Redesigning a minibinder against a bacterial GYD domain protein

Target, a bacterial GYD domain protein: MTKYLIQGTYTADGAKGLLAGGGSTRRQIVGDLVAQLGGSMEAFYFAFGESDVFAIVDVPDAATMTAIALTVGGSGAVAIETTVLITPEEVDAASGIAVNYTPPGG

Starting binder: SKKEKEALQKMLLSIFSSALSGYLERFKRTDSPKERRKIKQLIELLEAAFKSIFVSRGFPPDEAERILKDAIKKAKAAQ

Predicted complex (target, then binder):
Amino acid sequence: MTKYLIQGTYTADGAKGLLAGGGSTRRQIVGDLVAQLGGSMEAFYFAFGESDVFAIVDVPDAATMTAIALTVGGSGAVAIETTVLITPEEVDAASGIAVNYTPPGG
Amino acid sequence: SKKEKEALQKMLLSIFSSALSGYLERFKRTDSPKERRKIKQLIELLEAAFKSIFVSRGFPPDEAERILKDAIKKAKAAQ
Repeated sequence: MTKYLIQGTYTADGAKGLLAGGGSTRRQIVGDLVAQLGGSMEAFYFAFGESDVFAIVDVPDAATMTAIALTVGGSGAVAIETTVLITPEEVDAASGIAVNYTPPGG
Repeated sequence: SKKEKEALQKMLLSIFSSALSGYLERFKRTDSPKERRKIKQLIELLEAAFKSIFVSRGFPPDEAERILKDAIKKAKAAQ
């Protein structure tokens, strides 16, 4: 399972739809979508700032995250950005990997 | 089981078809050749992502491809 931060920005029409349908309804819809595709939604919040909505999801792979992002963005009502999240434990595991890397310039 | 595979296929196709419908509607409404090319690329990515999901759920790759291509053909024909 891999964690992602999802950030969304609504269009004016998308924001109208959000107000009409409700924030808790939107949370339920996205949570159900994530679950149907094999993941789980850890967090979902609206915000006042550059991004309008934030979610944290745990999904089996990048293809699942791509499917979620494209499905949510399909209507054009919200633009999605995703950021892979790395746990402190995953950072610890990386320190144990042998590295053979030649920096640019030899 | 066969019933579990059929239920899973139906669920995944329902999600895929709903998203695909949104992209096809936007494709139909725009006069911009540039935007049409972008939407075509997004549909291709959607198909690829769903193919990967079908395969991860135990579908052979060629079966997954056929299922998704057929769904796209049907959706376009309904336009």

All structures and binding effects described here are computed predictions, not measurements.

Trial 1. Problem: What's the verdict on I53F in the starting binder? Solution: Unfavourable, with much weaker predicted binding. Ile53, on the binder's second helix, only grazes target Leu37, Ala63, Thr64 and Ala67. With phenylalanine there, no reliable bound arrangement emerges, which suggests that the space is too shallow for a rigid ring.

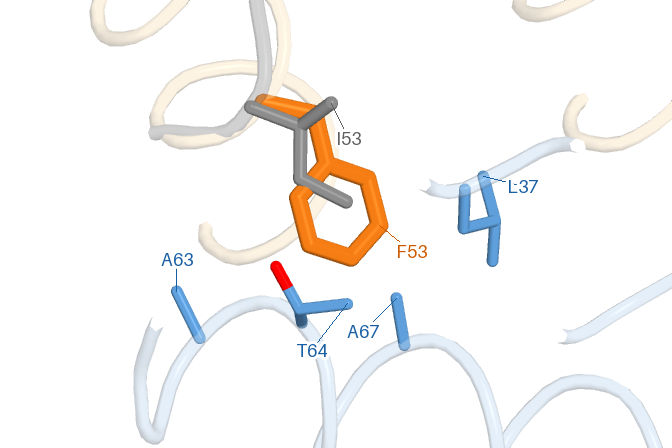
I53F laid onto the earlier design's pose, with the old side chain gray, the new one orange and target Leu37, Ala63, Thr64 and Ala67 blue. In every panel, a dashed line is a polar contact in that particular model; only those that persist from model to model count as bonds in the text.

Trial 2. Problem: Where does L12F/L45P/L46M stand relative to the best design so far? Solution: Far behind in predicted binding. Originally, binder Leu12 on the first helix brushes target Leu37, while on the second helix Leu46 rests against target Leu70 and Leu45 just reaches it. The variant cannot be placed with confidence. Proline, which lacks the backbone hydrogen that helical bonding needs, is a plausible culprit, but its effect is not isolated.

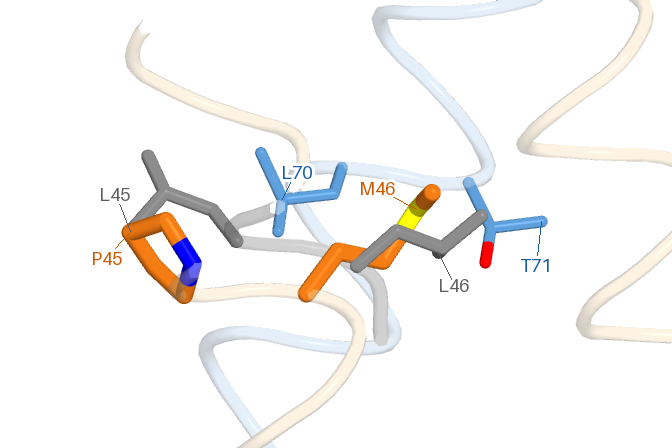
L46M and L45P beside target Leu70 and Thr71.

Trial 3. Problem: In which direction does R26N shift affinity? Solution: Neither; predicted affinity is about the same. Arg26, on the binder's first helix, hydrogen-bonds to the backbone of target Gly73 and Gly74 and lies against Ser75 and Gly76. The shorter asparagine merely skims target Gly74. Those lost contacts apparently add little, perhaps because water competes for the same groups. The starting design is kept.

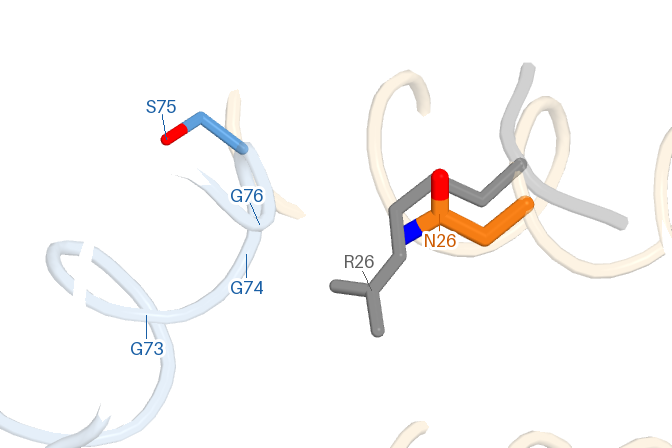
R26N beside target Gly73, Gly74, Ser75 and Gly76.

Trial 4. Problem: Is I15L/F50L/R57F a tighter or a looser binder than the best design so far? Solution: Much looser, by prediction. Binder Ile15, on the first helix, nestles against target Leu33, Gln36 and Leu37. On the second helix, binder Phe50 covers target Leu37 and Ala67, and binder Arg57 hydrogen-bonds to the backbone of that same leucine. The variant has no dependable fit, possibly because all three changes disturb one patch.

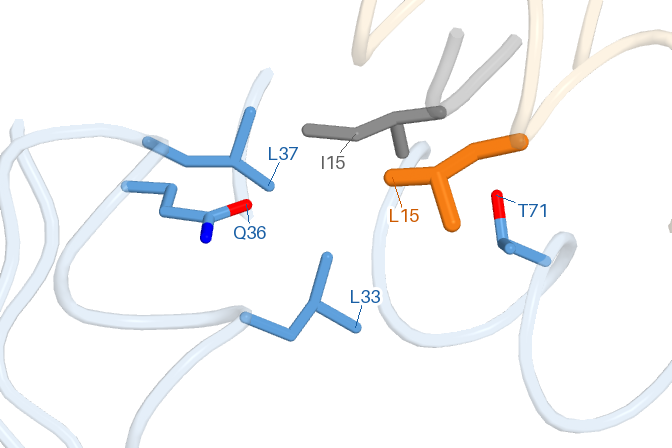
I15L beside target Leu33, Gln36, Leu37 and Thr71.

Trial 5. Problem: Does Y23W bind more tightly or more loosely than the best design so far? Solution: More tightly, the prediction says, and the change is carried forward. Like the tyrosine, Trp23 on the binder's first helix hydrogen-bonds to the backbone of target Leu70 and lies against Leu70 and Gly74, but it also reaches Gly73. Glycines leave the backbone accessible, which probably suits a broader flat ring. Elsewhere, binder Leu45 settles against target Thr66 and Leu70, while binder Arg26 loses its hydrogen bond to target Gly74.

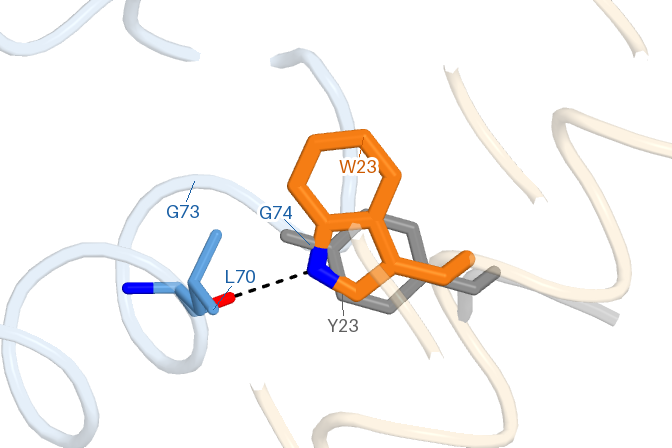
Y23W beside target Leu70, Gly73 and Gly74.

Trial 6. Problem: What's the verdict on adding L46I/A49V/R57L to the Trp23 design? Solution: Unfavourable, with far weaker computed binding. Beforehand, binder Leu46 meets target Leu70, binder Ala49 sits against target Thr66 and Ala67, and binder Arg57 bonds, in this design, to the backbone of target Gln36. No convincing complex results. Isoleucine and valine branch near the backbone and may crowd this helical face, while a leucine side chain cannot hydrogen-bond. Any of these could contribute.

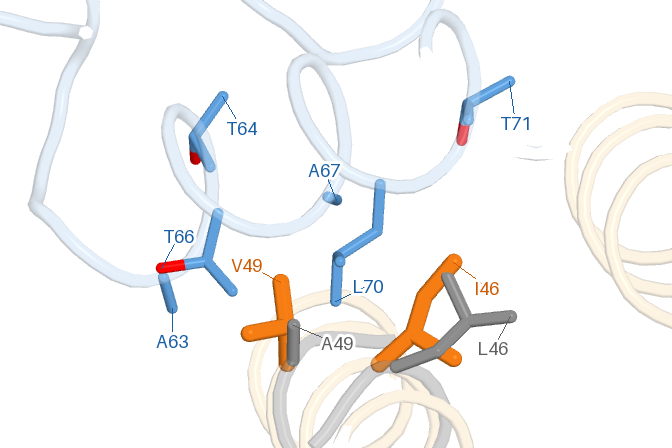
A49V and L46I laid onto the earlier pose, near target Thr66, Ala67 and Leu70.

Trial 7. Problem: Where does F50D/S52T/R57L stand against the best design so far? Solution: Far behind in predicted binding, with no trustworthy placement. Binder Ser52 hardly reaches target Ala63, whereas binder Phe50 covers target Leu37 and Ala67. Putting a charged aspartate against that nonpolar surface is likely costly, although binder Arg57 also gives up its hydrogen-bonding side chain, so the blame cannot be assigned.

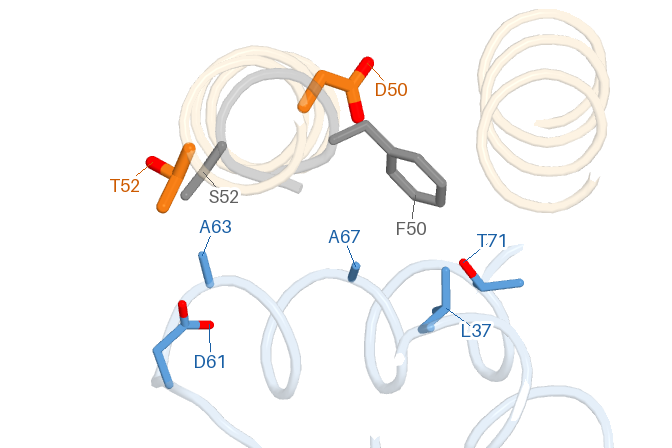
F50D and S52T laid onto the earlier pose, near target Leu37, Asp61, Ala63 and Ala67.

Trial 8. Problem: Which way does A49M move affinity? Solution: Downward; predicted affinity drops sharply. The methyl group of binder Ala49 fits against target Thr66 and Ala67, and methionine alone is enough to leave the binding arrangement uncertain. The two helices probably approach too closely here to admit a long side chain.

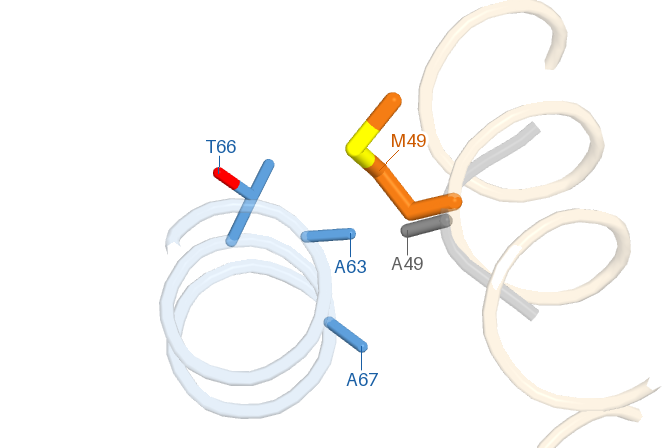
A49M beside target Ala63, Thr66 and Ala67.

Trial 9. Problem: Is L12I/W23L/L45F tighter or looser than the best design so far? Solution: Far looser, as modelled, and without a settled position on the target. Leucine offers neither the ring that binder Trp23 spreads over target Leu70, Gly73 and Gly74 nor its hydrogen bond. That loss is a reasonable suspect, but the trial also reshapes binder Leu12 near target Gln36 and Leu37, and enlarges binder Leu45 against target Thr66 and Leu70.

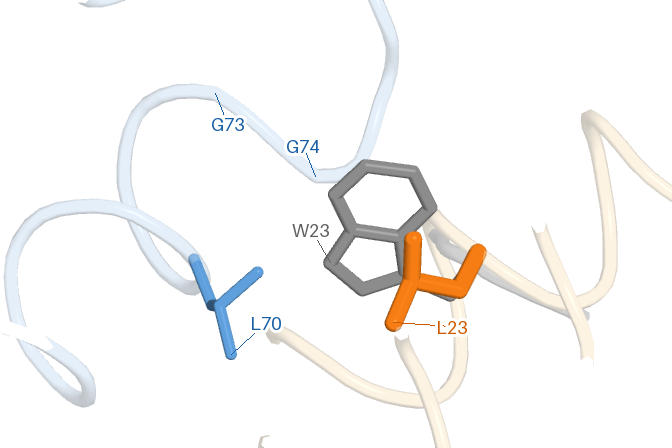
W23L beside target Leu70, Gly73 and Gly74.

Trial 10. Problem: Would you expect K74E to bind more tightly or more loosely than the best design so far? Solution: Neither; it is predicted to bind about as well. Position 74 lies on the binder's third helix, where neither lysine nor glutamate makes lasting contact with the target. That probably explains why reversing the charge matters so little. The change is not adopted in this trial.

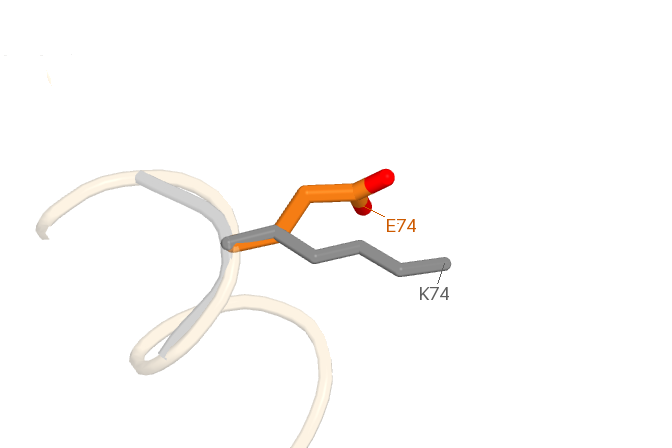
K74E, with no target residue close enough to be drawn.

Trial 11. Problem: What's the verdict on L42Y/A49M/R57Y? Solution: Unfavourable, with much weaker predicted binding and no well-defined complex. Bulky rings replace binder Leu42, which leans on target Leu70 from the second helix, and binder Arg57, which bonds to the backbone of target Gln36. A49M, facing target Thr66 and Ala67, is already damaging alone and may suffice to explain this result, so we learn little about either tyrosine.

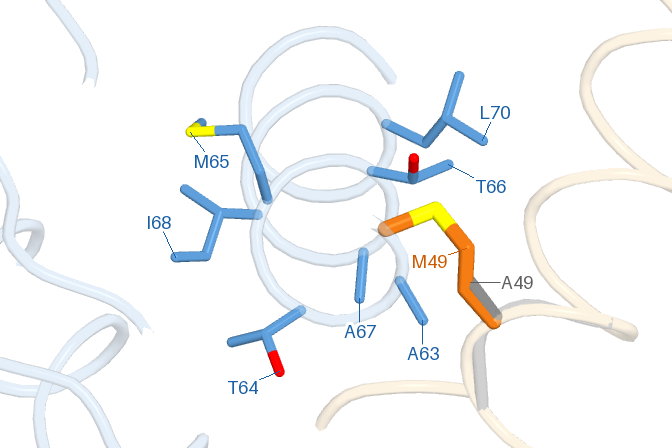
A49M laid onto the earlier pose, near target Ala63, Thr66, Ala67 and Leu70.

Trial 12. Problem: Where does I53A stand relative to the best design so far? Solution: Far behind in computed binding. The light contacts of binder Ile53 with target Leu37, Ala63, Thr64 and Ala67 fall away with alanine. Since the larger phenylalanine also fares badly, this site seems to need a medium-sized side chain that fills the gap without crowding it.

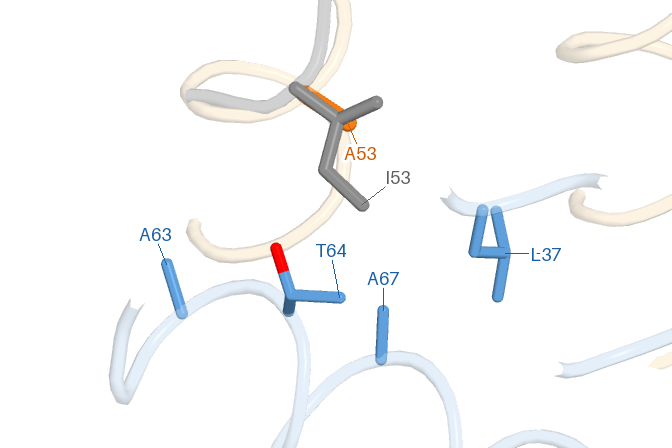
I53A beside target Leu37, Ala63, Thr64 and Ala67.

Trial 13. Problem: In which direction does I15Q shift affinity? Solution: Steeply downward, by prediction. Binder Gln15 still lies against target Leu33 and Leu37, and it hydrogen-bonds to target Gln36 where isoleucine simply made close contact. The new bond apparently fails to repay the cost of taking a polar amide out of water and setting it beside leucines.

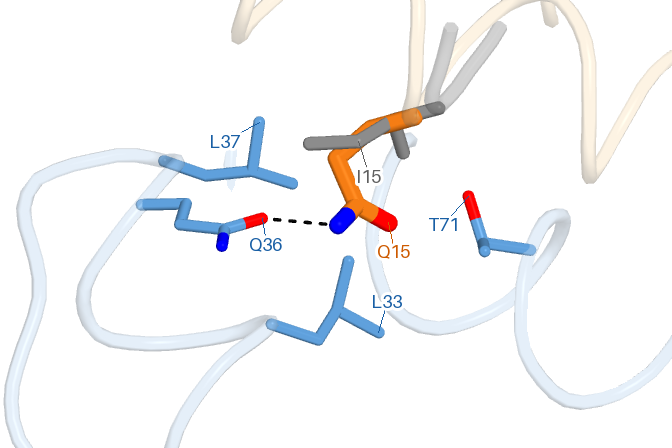
I15Q beside target Leu33, Gln36, Leu37 and Thr71.

Trial 14. Problem: Is M11H/L12K/L42R a tighter or a looser binder than the best design so far? Solution: Much looser in the prediction, which finds no reliable way to seat it. Before the changes, binder Met11 rests on target Gln36, binder Leu12 brushes target Gln36 and Leu37, and binder Leu42 meets target Leu70. Making all three polar or charged may weaken the largely nonpolar contact, though their separate effects are unknown.

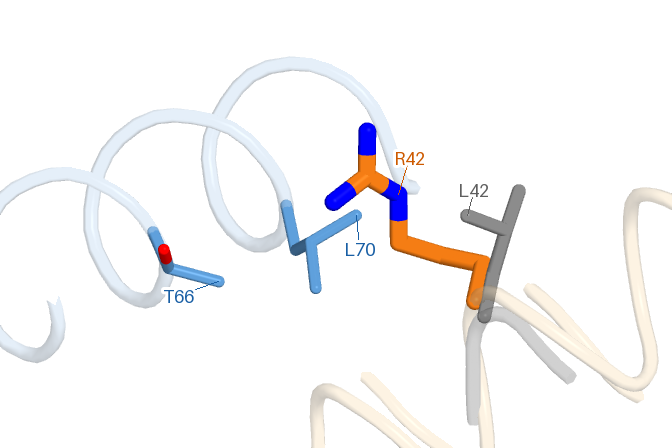
L42R laid onto the earlier pose, near target Thr66 and Leu70.

Trial 15. Problem: Does L12N bind more tightly or more loosely than the best design so far? Solution: Far more loosely, as computed. Binder Asn12 grazes target Gln36 and Leu37 just as leucine does, so the contacts do not explain the drop. One possibility is that leucine supports the binder's own fold, since asparagine is more polar and a poorer helix former.

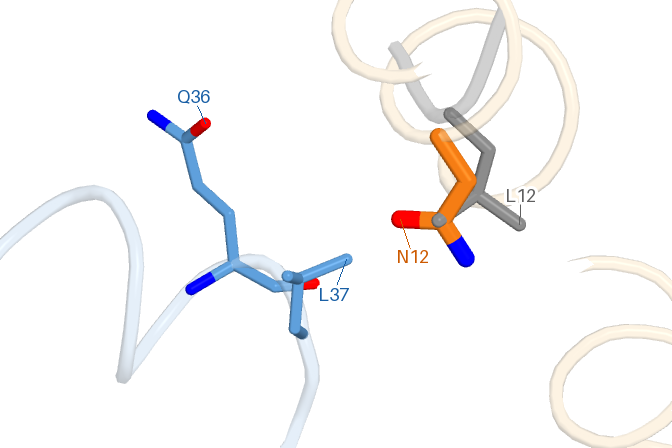
L12N beside target Gln36 and Leu37.

Trial 16. Problem: What's the verdict on L12I/L46F/F50Q? Solution: Unfavourable; predicted binding is far weaker, and the bound arrangement is unresolved. Binder Leu46 gains bulk against target Leu70, while binder Phe50 trades its ring over target Leu37 and Ala67 for a polar amide. Crowding and lost nonpolar contact are both plausible, and the change to binder Leu12, near target Gln36 and Leu37, may add to them.

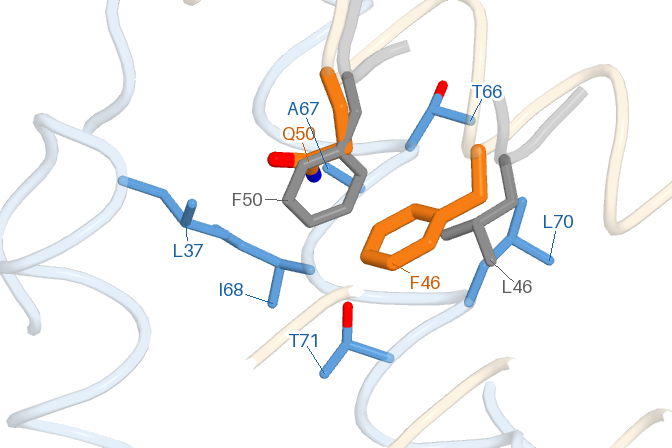
L46F and F50Q laid onto the earlier pose, near target Leu37, Ala67 and Leu70.

Trial 17. Problem: Where does L8T/L42N/K74E stand against the best design so far? Solution: Ahead in predicted binding, and all three changes are kept. Binder Asn42 lies against target Leu70 as leucine does, while binder positions 8, on the first helix, and 74 make no lasting target contact before or after. Binder Leu45 actually loses its hold on target Thr66 and Leu70, so the contacts do not account for the gain. Because K74E alone is neutral, the benefit presumably comes from L8T, L42N or the combination.

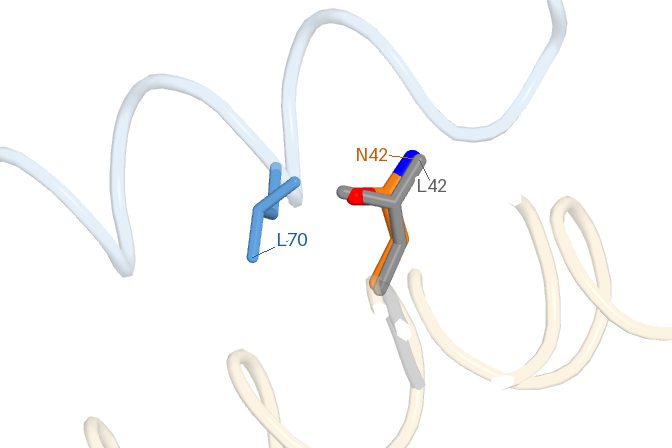
L42N beside target Leu70.

The best design overall carries L8T/Y23W/L42N/K74E. It is predicted to bind far better than the starting design, and its interface is modelled with confidence.

Final binder: SKKEKEATQKMLLSIFSSALSGWLERFKRTDSPKERRKIKQNIELLEAAFKSIFVSRGFPPDEAERILKDAIKEAKAAQ

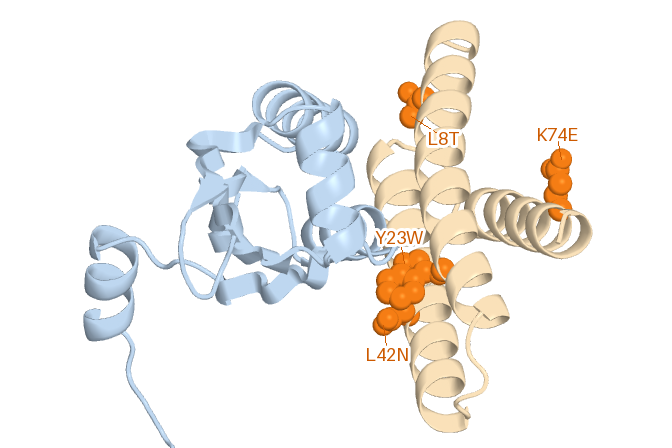
The whole final complex, with the target pale blue, the binder pale orange and the side chains that differ from the start as orange spheres.

What does this target want from a binder? The predictions favour a mostly nonpolar face, built from two helices, that covers target Leu33, Leu37, Ala67 and Leu70. On the binder's first helix, they favour hydrophobic Ile15 and the broad ring of Trp23, which reaches target Gly73 and Gly74 and hydrogen-bonds to the backbone of target Leu70. Binder Leu12 seems to matter despite its light contact, while Met11 and Ala19 complete that side against target Gln36 and Thr71.

On the binder's second helix, size appears decisive: small at Ala49, medium and nonpolar at Ile53. Binder Leu46 and Phe50 supply nonpolar contact, and Arg57 bonds to the backbone of target Gln36 and Leu37. Keeping them is prudent, although they are only ever changed alongside other residues. There is more freedom at binder positions 26 and 42, where asparagine is tolerated, and at 8 and 74, which lack lasting target contact.

The predictions argue against a long side chain at binder position 49, a much larger or smaller one at 53, and polar amides at 12 or 15, even where one adds a hydrogen bond. Less directly, they also discourage a polar or charged residue at 50 and proline within a contacting helix.